User: The target is a DUF7660 domain-containing protein from Eubacteriales.

Target sequence: MENPVEQINNIANMDDFLNFVVRLAMDSKEHPEEWANTTITDYLGQMASWVDDCSVFDDTVDWEKVDYKTFAKILYMGKIYE

Starting nanobody, numbered sequentially along the chain: QVQLVESGGGLVQAGGTLKLSCAASGSIDRILRMAWYRQAPGKQRELVASIDYGGLIYYADSVKGRFTISKDNAENTLYLRMNSLKPEDTAVYYCKAGVRQSGRGRPYWGQGTQVTVSS

Here is the predicted structure of the unmutated complex.
């Protein structure tokens, strides 16, 4: 998956978010070796774990009102967080 | 306990360069985010740059293109290379780390290092 951080940082609307989600889904099929979490249970568990760990200190995010950019970050962490 | 120790601040002429360091030590399972904040006299503390889990980097608009954040994972040391310094960059610079410790995320702050940019 090329430049996921740049794409996430450029998300400005719902269409940008949906394009990212579709790209992430295809990445799981095309590059499974790059995924730390390869089952639905592990993927969802690590998403939750990252949010729980970071919401205590990450003051760049409004954890009461998650925007599309933050949502995309959470979904990306499901791939890489361990 | 986790300690963050900043260094590398000082007095520099406008247009100059400084490199700040922040060494993290103590009982750390995993570093989840490291960041530089700054606070000028009479102003609120503001985020300057951060590097998150997986290498996601943020820069404040006021420093983009001039400052570079980086991290040495082997030494748990965060760096901020500050080029083309302006008097407006004068502030106390603070290191902040979000870590996983004892099964939960925990924030830690350093004591700060003064940066003064003279015209």
């Amino acid at each position: 998956m090329e430049n996921p951080v740049e794409q996430i940082n450029n998300i400005a609307n719902m269409d940008d978010f949906l394009n990212f989600v579709v790209r992430l889904a295809m990445d799981s099929k095309e590059h499974p070796e790059e995924w730390a979490n390869t089952t639905i249970t592990d993927y969802l568990g690590q998403m939750a774990s990252w949010v729980d760990d970071c919401s205590v200190f990450d003051d760049t995010v409004d954890w009461e009102k998650v925007d599309y950019k933050t949502f995309a970050k959470i979904l990306y962490m499901g791939k890489i967080y361990e | 306990q986790v300690q963050l120790v900043e260094s590398g601040g000082g007095l520099v002429q406008a247009g100059g360069t400084l490199k700040l360091s922040c060494a993290a030590s103590g009982s750390i399972d995993r570093i989840l985010r490291m960041a530089w904040y700054r606070q000028a006299p009479g102003k609120q503390r503001e985020l300057v740059a951060s590097i998150d889990y997986g290498g996601l980097i943020y820069y404040a608009d006021s420093v983009k293109g001039r400052f570079t954040i980086s991290k040495d994972n082997a030494e748990n040391t965060l760096y901020l290379r500050m080029n083309s310094l302006k008097p407006e960059d004068t502030a106390v610079y603070y290191c902040k780390a979000g870590v996983r410790q004892s099964g939960r995320g925990r924030p830690y702050w350093g004591q700060g290092t003064q940066v003064t940019v003279s015209s």

All structures and binding effects here are computed predictions, not experimental findings.

Is the Leu32Thr variant predicted to hold the target more tightly?

Reply: Seemingly not; its grip loosens. Leu32, in the binder's CDR1 loop, lies against target Asp53, Cys54, Phe57 and Tyr81. With threonine, no reliable pose emerges. A shorter, more polar side chain probably suits those aromatic neighbours poorly. The starting design remains the baseline.

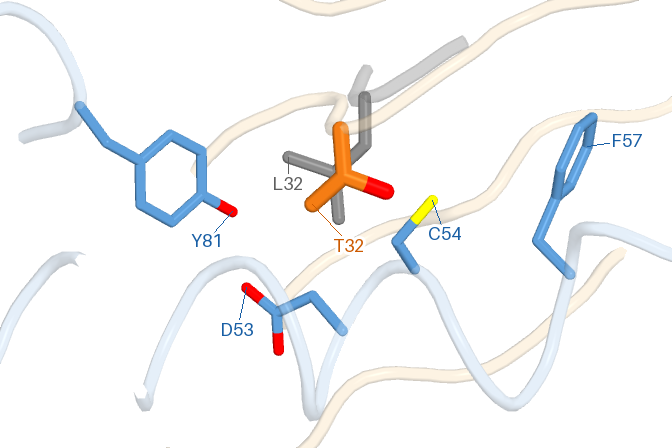
Leu32Thr beside target Asp53, Cys54, Phe57 and Tyr81, with the old side chain gray, the new one orange and target residues blue. These views use one predicted model apiece and draw its polar contacts as dashes; the discussion ignores those that don't recur across predictions.

User: Relative to the baseline, would Leu56Phe be expected to raise or lower binding?

Reply: Raise it, most likely, and by a lot. At this CDR2 position leucine meets only target Val5, whereas phenylalanine also reaches Ile8, Lys73, Tyr76 and Met77. The broad ring appears to fill a largely hydrophobic patch on the target's helices. This variant becomes the baseline.

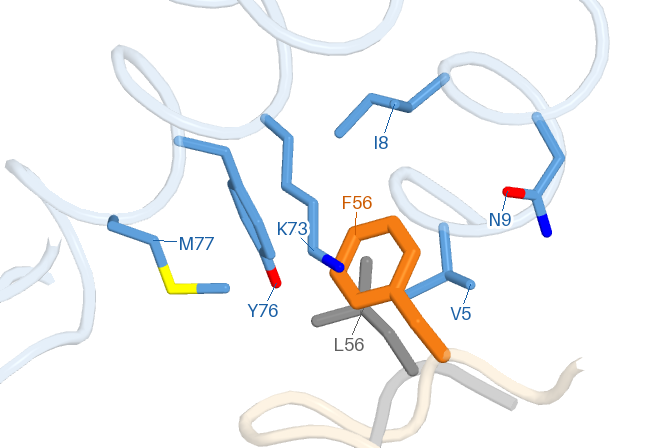
Leu56Phe among target Val5, Ile8, Lys73, Tyr76 and Met77.

User: Judge Leu32Ile + Gly105Leu: does predicted binding drop?

Reply: Yes, it drops sharply. Binder Ile32 keeps target Asp53 and Tyr81 but loses Cys54 and Phe57. In CDR3, Leu105 rests on target Asp53, Val56 and Phe57, which glycine only grazes. Among other shifts, binder Arg33 loses its salt bridge to target Asp58, and binder Tyr37 its hydrogen bond to target Asp59. The added contacts apparently fail to compensate, though neither mutation can be blamed alone.

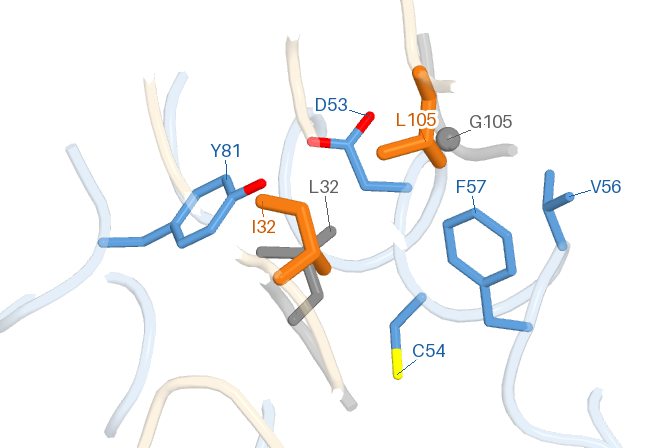
Leu32Ile + Gly105Leu with target Asp53, Cys54, Val56, Phe57 and Tyr81.

User: I need a binder at least as good as the baseline. Does Tyr53Arg clear that bar?

Reply: No, it is predicted to fall short. Tyr53 in CDR2 contacts target Met77, Ile80 and Tyr81 and hydrogen-bonds to the Ile80 backbone. Arginine retains only Tyr81, although binder Arg33 gains a salt bridge to target Asp59. A charged group may be unwelcome on this mostly nonpolar surface.

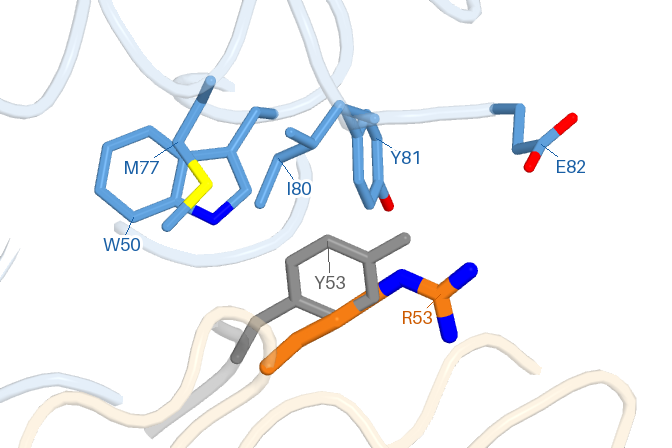
Tyr53Arg near target Met77, Ile80 and Tyr81.

User: Does Tyr53Trp + Gly105Phe hold on more tightly?

Reply: Seemingly not; its modelled grip loosens greatly. In the baseline, binder Tyr53 sits against target Met77, Ile80 and Tyr81, and binder Gly105 skims target Asp53, Val56 and Phe57. The variant cannot be placed with confidence, so its contacts are unknown. Crowding by either bulky ring is plausible.

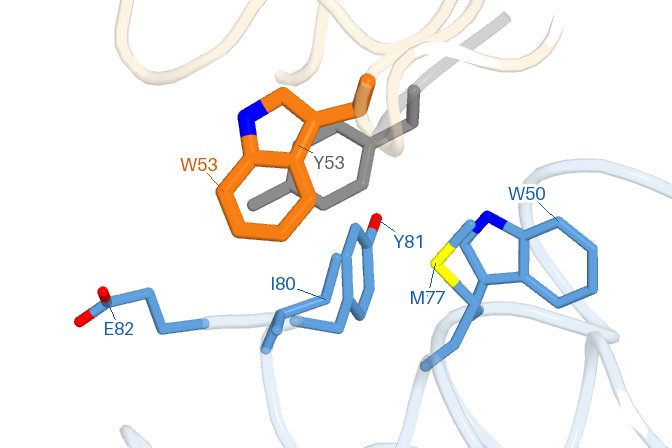
The Tyr53Trp mutation with target Trp50, Met77, Ile80 and Tyr81.

User: Would Gly55Asn be expected to raise or lower binding?

Reply: Neither; it would likely leave binding about unchanged. Both glycine and asparagine at this CDR2 position merely brush target Val5, so the amide finds no partner on the target. Binder Tyr53 slips off target Met77 at no evident cost. The baseline keeps its glycine.

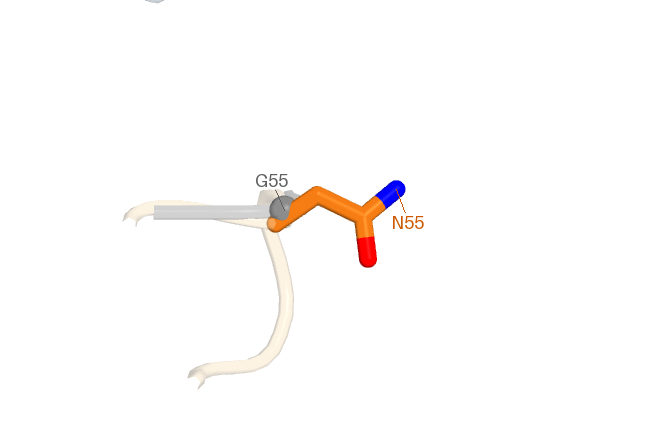
Gly55Asn, with no target residue near enough to be drawn.

User: Judge Gly54Phe + Val99Trp: does binding drop?

Reply: Yes, predicted binding drops steeply. Gly54 in CDR2 has only glancing contact with target Val5 and Ile80, as does Val99 in CDR3 with target Phe57. With both enlarged, there is no dependable pose. Light contact may not mean room for a ring, but the two effects cannot be separated.

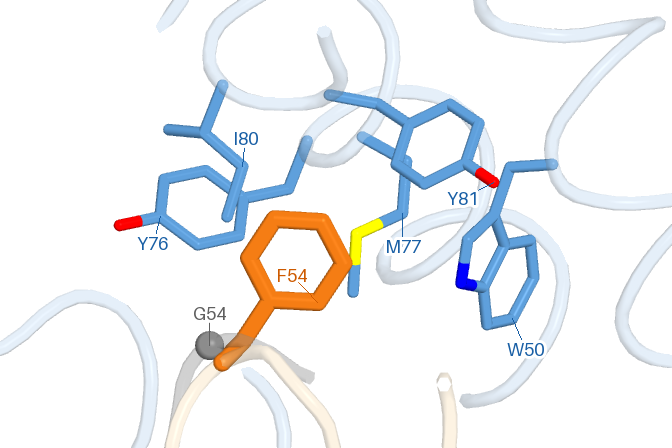
Gly54Phe, with the variant laid onto the earlier design's pose, near target Trp50, Tyr76, Met77, Ile80 and Tyr81.

User: I need to at least equal the baseline. Does Asp52Gln manage that?

Reply: Yes, it roughly matches it in the predictions. Asp52 in CDR2 forms a salt bridge with target Lys73 but sits near the like-charged target Asp58. Glutamine hydrogen-bonds to both, while binder Arg33 loses its packing and salt bridge with Asp58. Relieved repulsion and lost charge pairs may cancel out. The mutation is not carried forward.

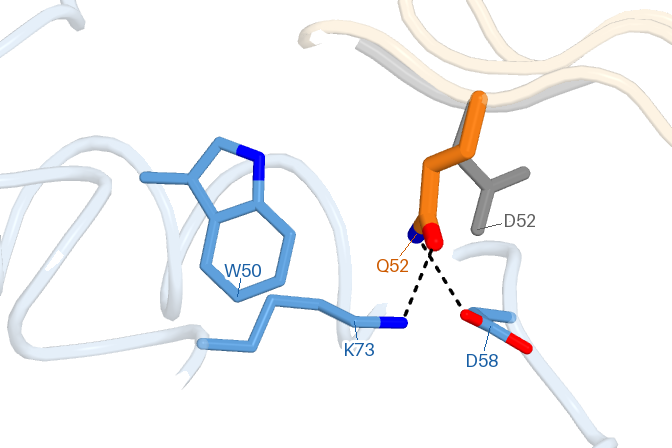
Asp52Gln with target Trp50, Asp58 and Lys73.

User: Does Arg30Ile grip the target more tightly?

Reply: Seemingly not; its computed grip stays similar. Arg30 in CDR1 hydrogen-bonds to the backbone of target Glu82, whereas isoleucine leans on target Tyr81. Binder Arg33 also stops packing against target Asp58. It looks like an even trade of polar for nonpolar contact, and the baseline stands.

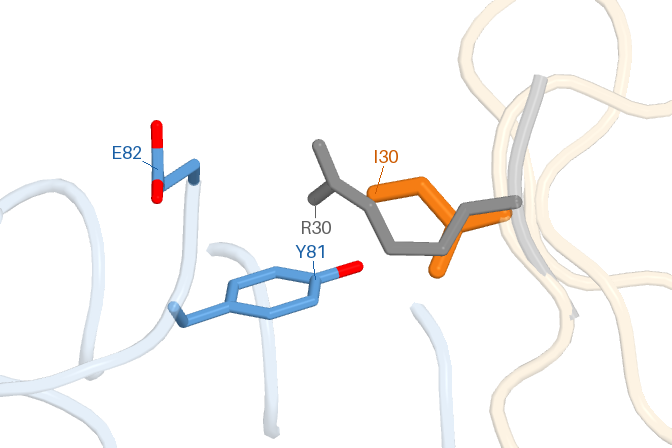
Arg30Ile beside target Tyr81 and Glu82.

User: Should Gly98His be expected to raise or lower binding?

Reply: Lower it, most likely. Gly98 in CDR3 hardly reaches target Phe57, and histidine settles against that ring. However, binder Leu32 loses target Cys54, and binder Arg33 loses its packing and salt bridge with target Asp58. The new side chain seems to make its contact at CDR1's expense.

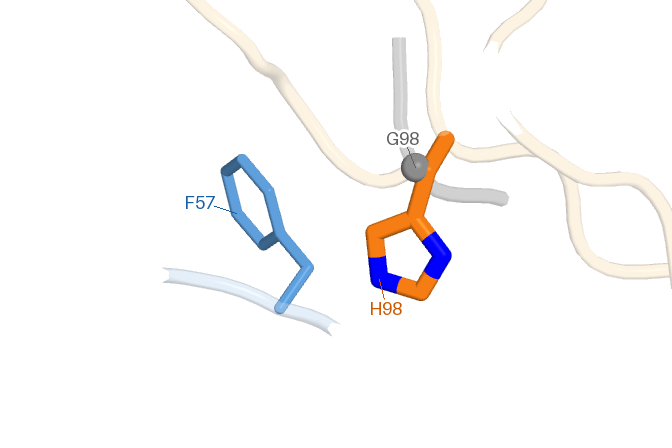
Gly98His next to target Phe57.

User: Judge Gly98Ile: does predicted binding drop?

Reply: Yes, it drops heavily. Isoleucine presses on target Phe57, where glycine makes little contact, but binder Leu32 and Arg33 both lose that ring, and Leu32 also loses target Cys54. Arg33 does gain a salt bridge to target Asp59. The branched side chain may wedge Phe57 away from its CDR1 partners.

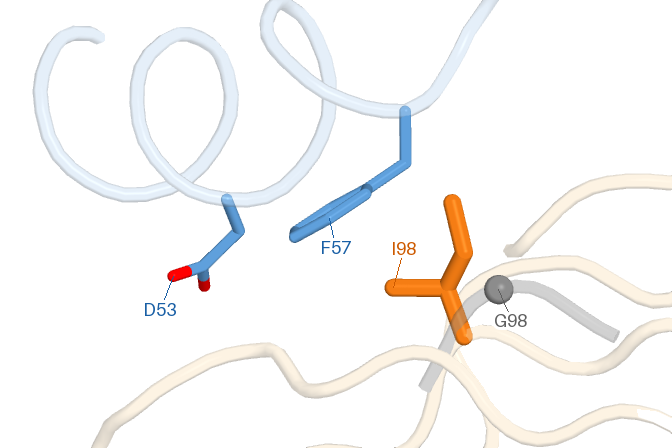
Gly98Ile with target Asp53 and Phe57.

User: With the baseline as the bar, does Gly98Lys clear it?

Reply: No, its predicted binding falls far short. Lysine replaces glycine's faint touch on target Phe57 with a hydrogen bond to the backbone of target Asp53. Again, binder Leu32 loses target Cys54 and Phe57, and binder Arg33 loses Phe57. Identical losses from such different side chains suggest a problem of space.

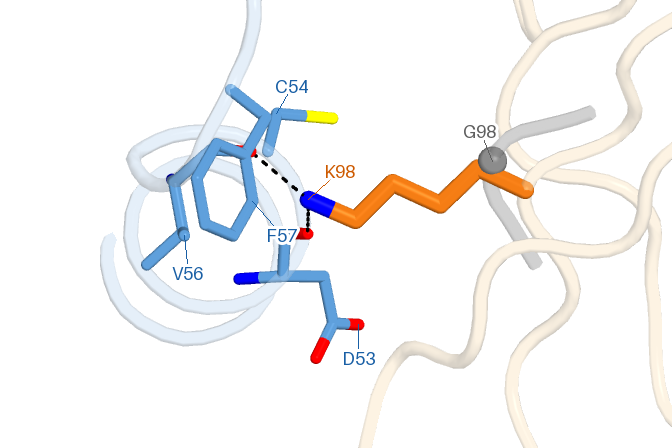
Gly98Lys near target Asp53, Cys54, Val56 and Phe57.

User: Does Arg30Tyr hold on to the target more tightly?

Reply: Seemingly not; its predicted grip loosens. Tyrosine preserves arginine's hydrogen bond to the backbone of target Glu82 and adds packing against that residue, so the contacts do not explain the decline.

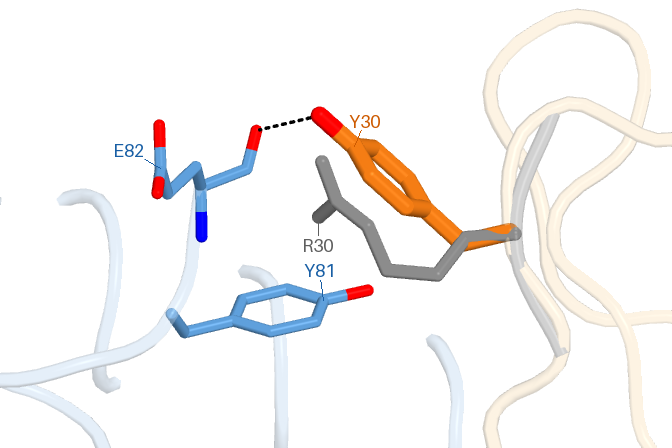
Arg30Tyr alongside target Tyr81 and Glu82.

User: Relative to the baseline, would Tyr53Met + Ser102Arg be expected to raise or lower binding?

Reply: Raise it, most likely. Binder Met53 keeps target Tyr81 but gives up tyrosine's contacts with Met77 and Ile80, including the hydrogen bond. Position 102 in CDR3 has no lasting target contact as serine or arginine. Binder Arg33 gains a salt bridge to target Asp59, but that also happens with Tyr53Arg, so the contacts offer no clear explanation. Uncharged, flexible methionine may suit the site, or extra positive charge may complement the acidic target. Both mutations enter the baseline, with neither credited alone.

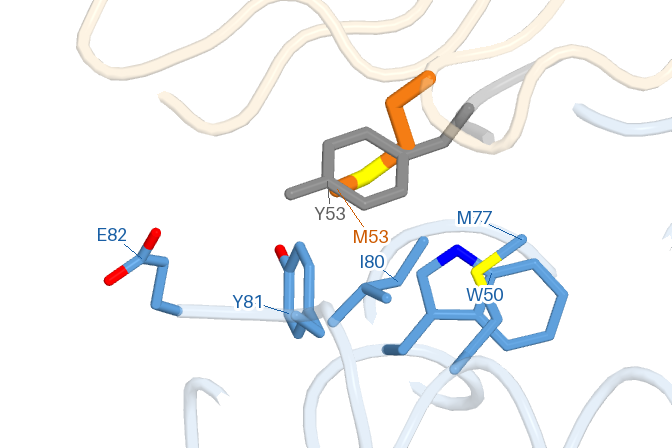
The Tyr53Met mutation with target Met77, Ile80 and Tyr81.

User: Judge Gly98Asp + Arg106Met: does binding drop?

Reply: Yes, it is predicted to drop. Binder Asp98 makes fuller contact with target Phe57 than glycine does, while Met106 in CDR3 loses arginine's slight touch there. Binder Arg100 gains contacts with target Tyr81 and Glu82, but binder Leu32 loses target Cys54 and binder Arg33 lets go of target Asp58. The losses resemble those of Gly98His, though making the loop more negative near an acidic surface could also matter.

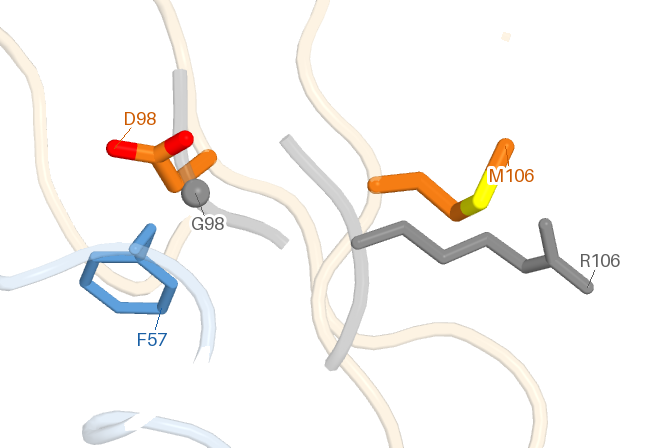
Gly98Asp + Arg106Met around target Phe57.

User: I need something no weaker than the baseline. Does Gly98Val qualify?

Reply: No, it is expected to fall far short. Valine turns glycine's marginal contact with target Phe57 into packing, and binder Pro107 and Arg100 gain target Phe57 and Tyr81, respectively. Yet binder Leu32 and Arg33 both come off Phe57, and Arg33 stops packing against target Asp58. Even a modest branched side chain appears too large.

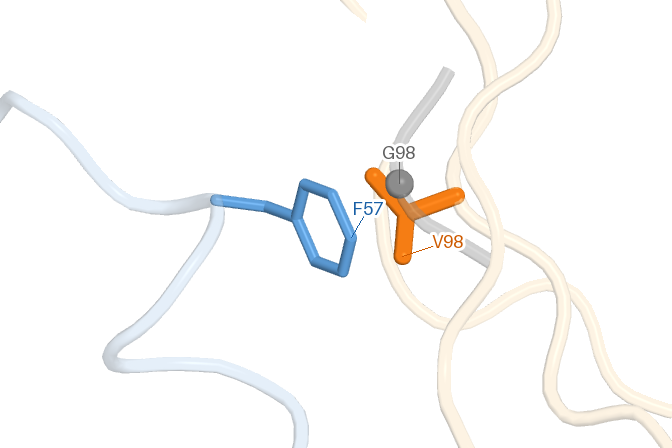
Gly98Val beside target Phe57.

User: Does Arg33Gln hold the target more tightly?

Reply: Seemingly yes, according to the predictions. Arg33 in CDR1 forms salt bridges with target Asp58 and Asp59 and a hydrogen bond to the Phe57 backbone. Glutamine gives these up, keeps the packing against Phe57 and Asp58, and hydrogen-bonds to Asp58. Binder Lys96 now pairs with target Asp59 and lies against Phe57, while framework Leu47 also reaches Asp59. A smaller, neutral residue may let these neighbours engage the acidic loop. This variant becomes the baseline.

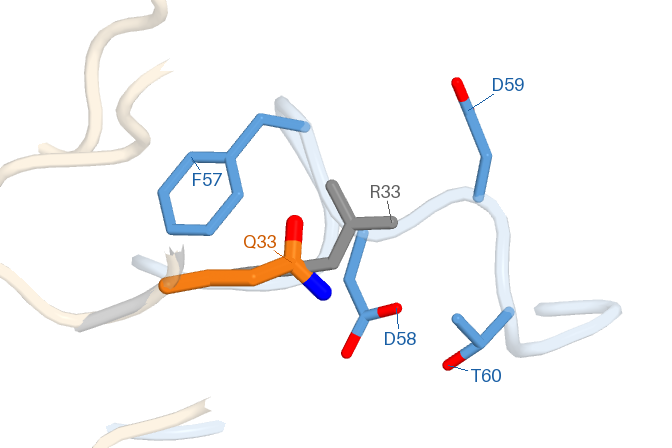
Arg33Gln with target Phe57, Asp58, Asp59 and Thr60.

User: Would Phe56Leu be expected to raise or lower binding?

Reply: Lower it, most likely, and substantially. Binder Leu56 still touches target Val5, Ile8 and Lys73, but loses phenylalanine's contacts with Tyr76 and Met77. This reversal supports the idea that the ring's reach across the whole patch matters.

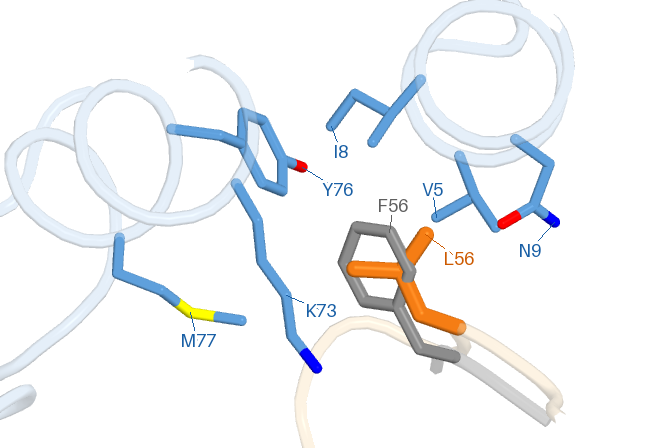
Phe56Leu among target Val5, Ile8, Lys73, Tyr76 and Met77.

User: Judge Leu32Lys + Asp52Trp: does binding drop?

Reply: Yes, computed binding drops a long way. Binder Lys32 keeps target Tyr81 and hydrogen-bonds to the Glu82 backbone, but leaves Cys54 and Phe57. Binder Trp52 contacts target Trp50, Cys54, Phe57 and Asp58, hydrogen-bonding to the last, but forfeits aspartate's salt bridge to Lys73. Binder Gln33 and Leu47 lose target Asp58 and Asp59, respectively. Charge in a nonpolar site, excess bulk or both could be responsible.

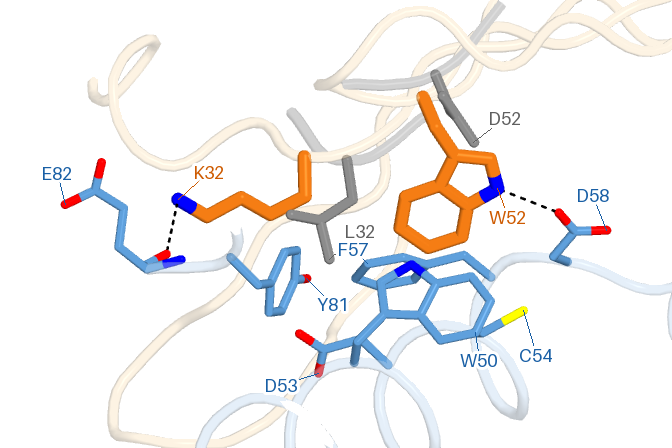
Leu32Lys + Asp52Trp with target Trp50, Cys54, Phe57, Asp58, Tyr81 and Glu82.

User: Which design comes out best overall?

Reply: The one carrying Arg33Gln + Tyr53Met + Leu56Phe + Ser102Arg. It is predicted to bind far better than the start, with a confidently modelled interface.

Final sequence: QVQLVESGGGLVQAGGTLKLSCAASGSIDRILQMAWYRQAPGKQRELVASIDMGGFIYYADSVKGRFTISKDNAENTLYLRMNSLKPEDTAVYYCKAGVRQRGRGRPYWGQGTQVTVSS

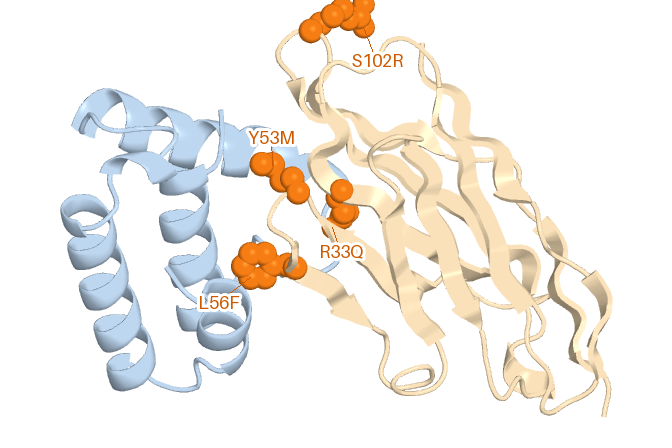
The whole final complex, with the target pale blue, the binder pale orange and side chains that differ from the start as orange spheres.

User: What does this target want from a binder?

Reply: The predictions favor two hydrophobic anchors. One is phenylalanine at binder position 56, spanning target Val5, Ile8, Lys73, Tyr76 and Met77. The other is leucine at binder position 32, against target Cys54, Phe57 and Tyr81. Nearby, methionine at binder position 53 is favored when paired with Arg102.

The target's acidic residues take polar partners. Target Asp58 meets binder Gln33, which is preferred over arginine. Target Asp59 pairs with binder Lys96 and Tyr37, and target Asp53 with binder Arg100, though no variant tests those three binder positions. There is some latitude at binder positions 30, 52 and 55, which tolerate isoleucine, glutamine and asparagine, respectively.

The predictions also favor keeping binder Gly98, since every replacement tried disturbs CDR1's packing. They disfavor threonine at binder position 32, arginine at 53 and tyrosine at 30. Bulky additions at 52, 54, 99 and 105 look risky too, though only paired mutations test them. Above all, they argue against gaining a new contact by displacing binder residues 32 and 33 from target Phe57.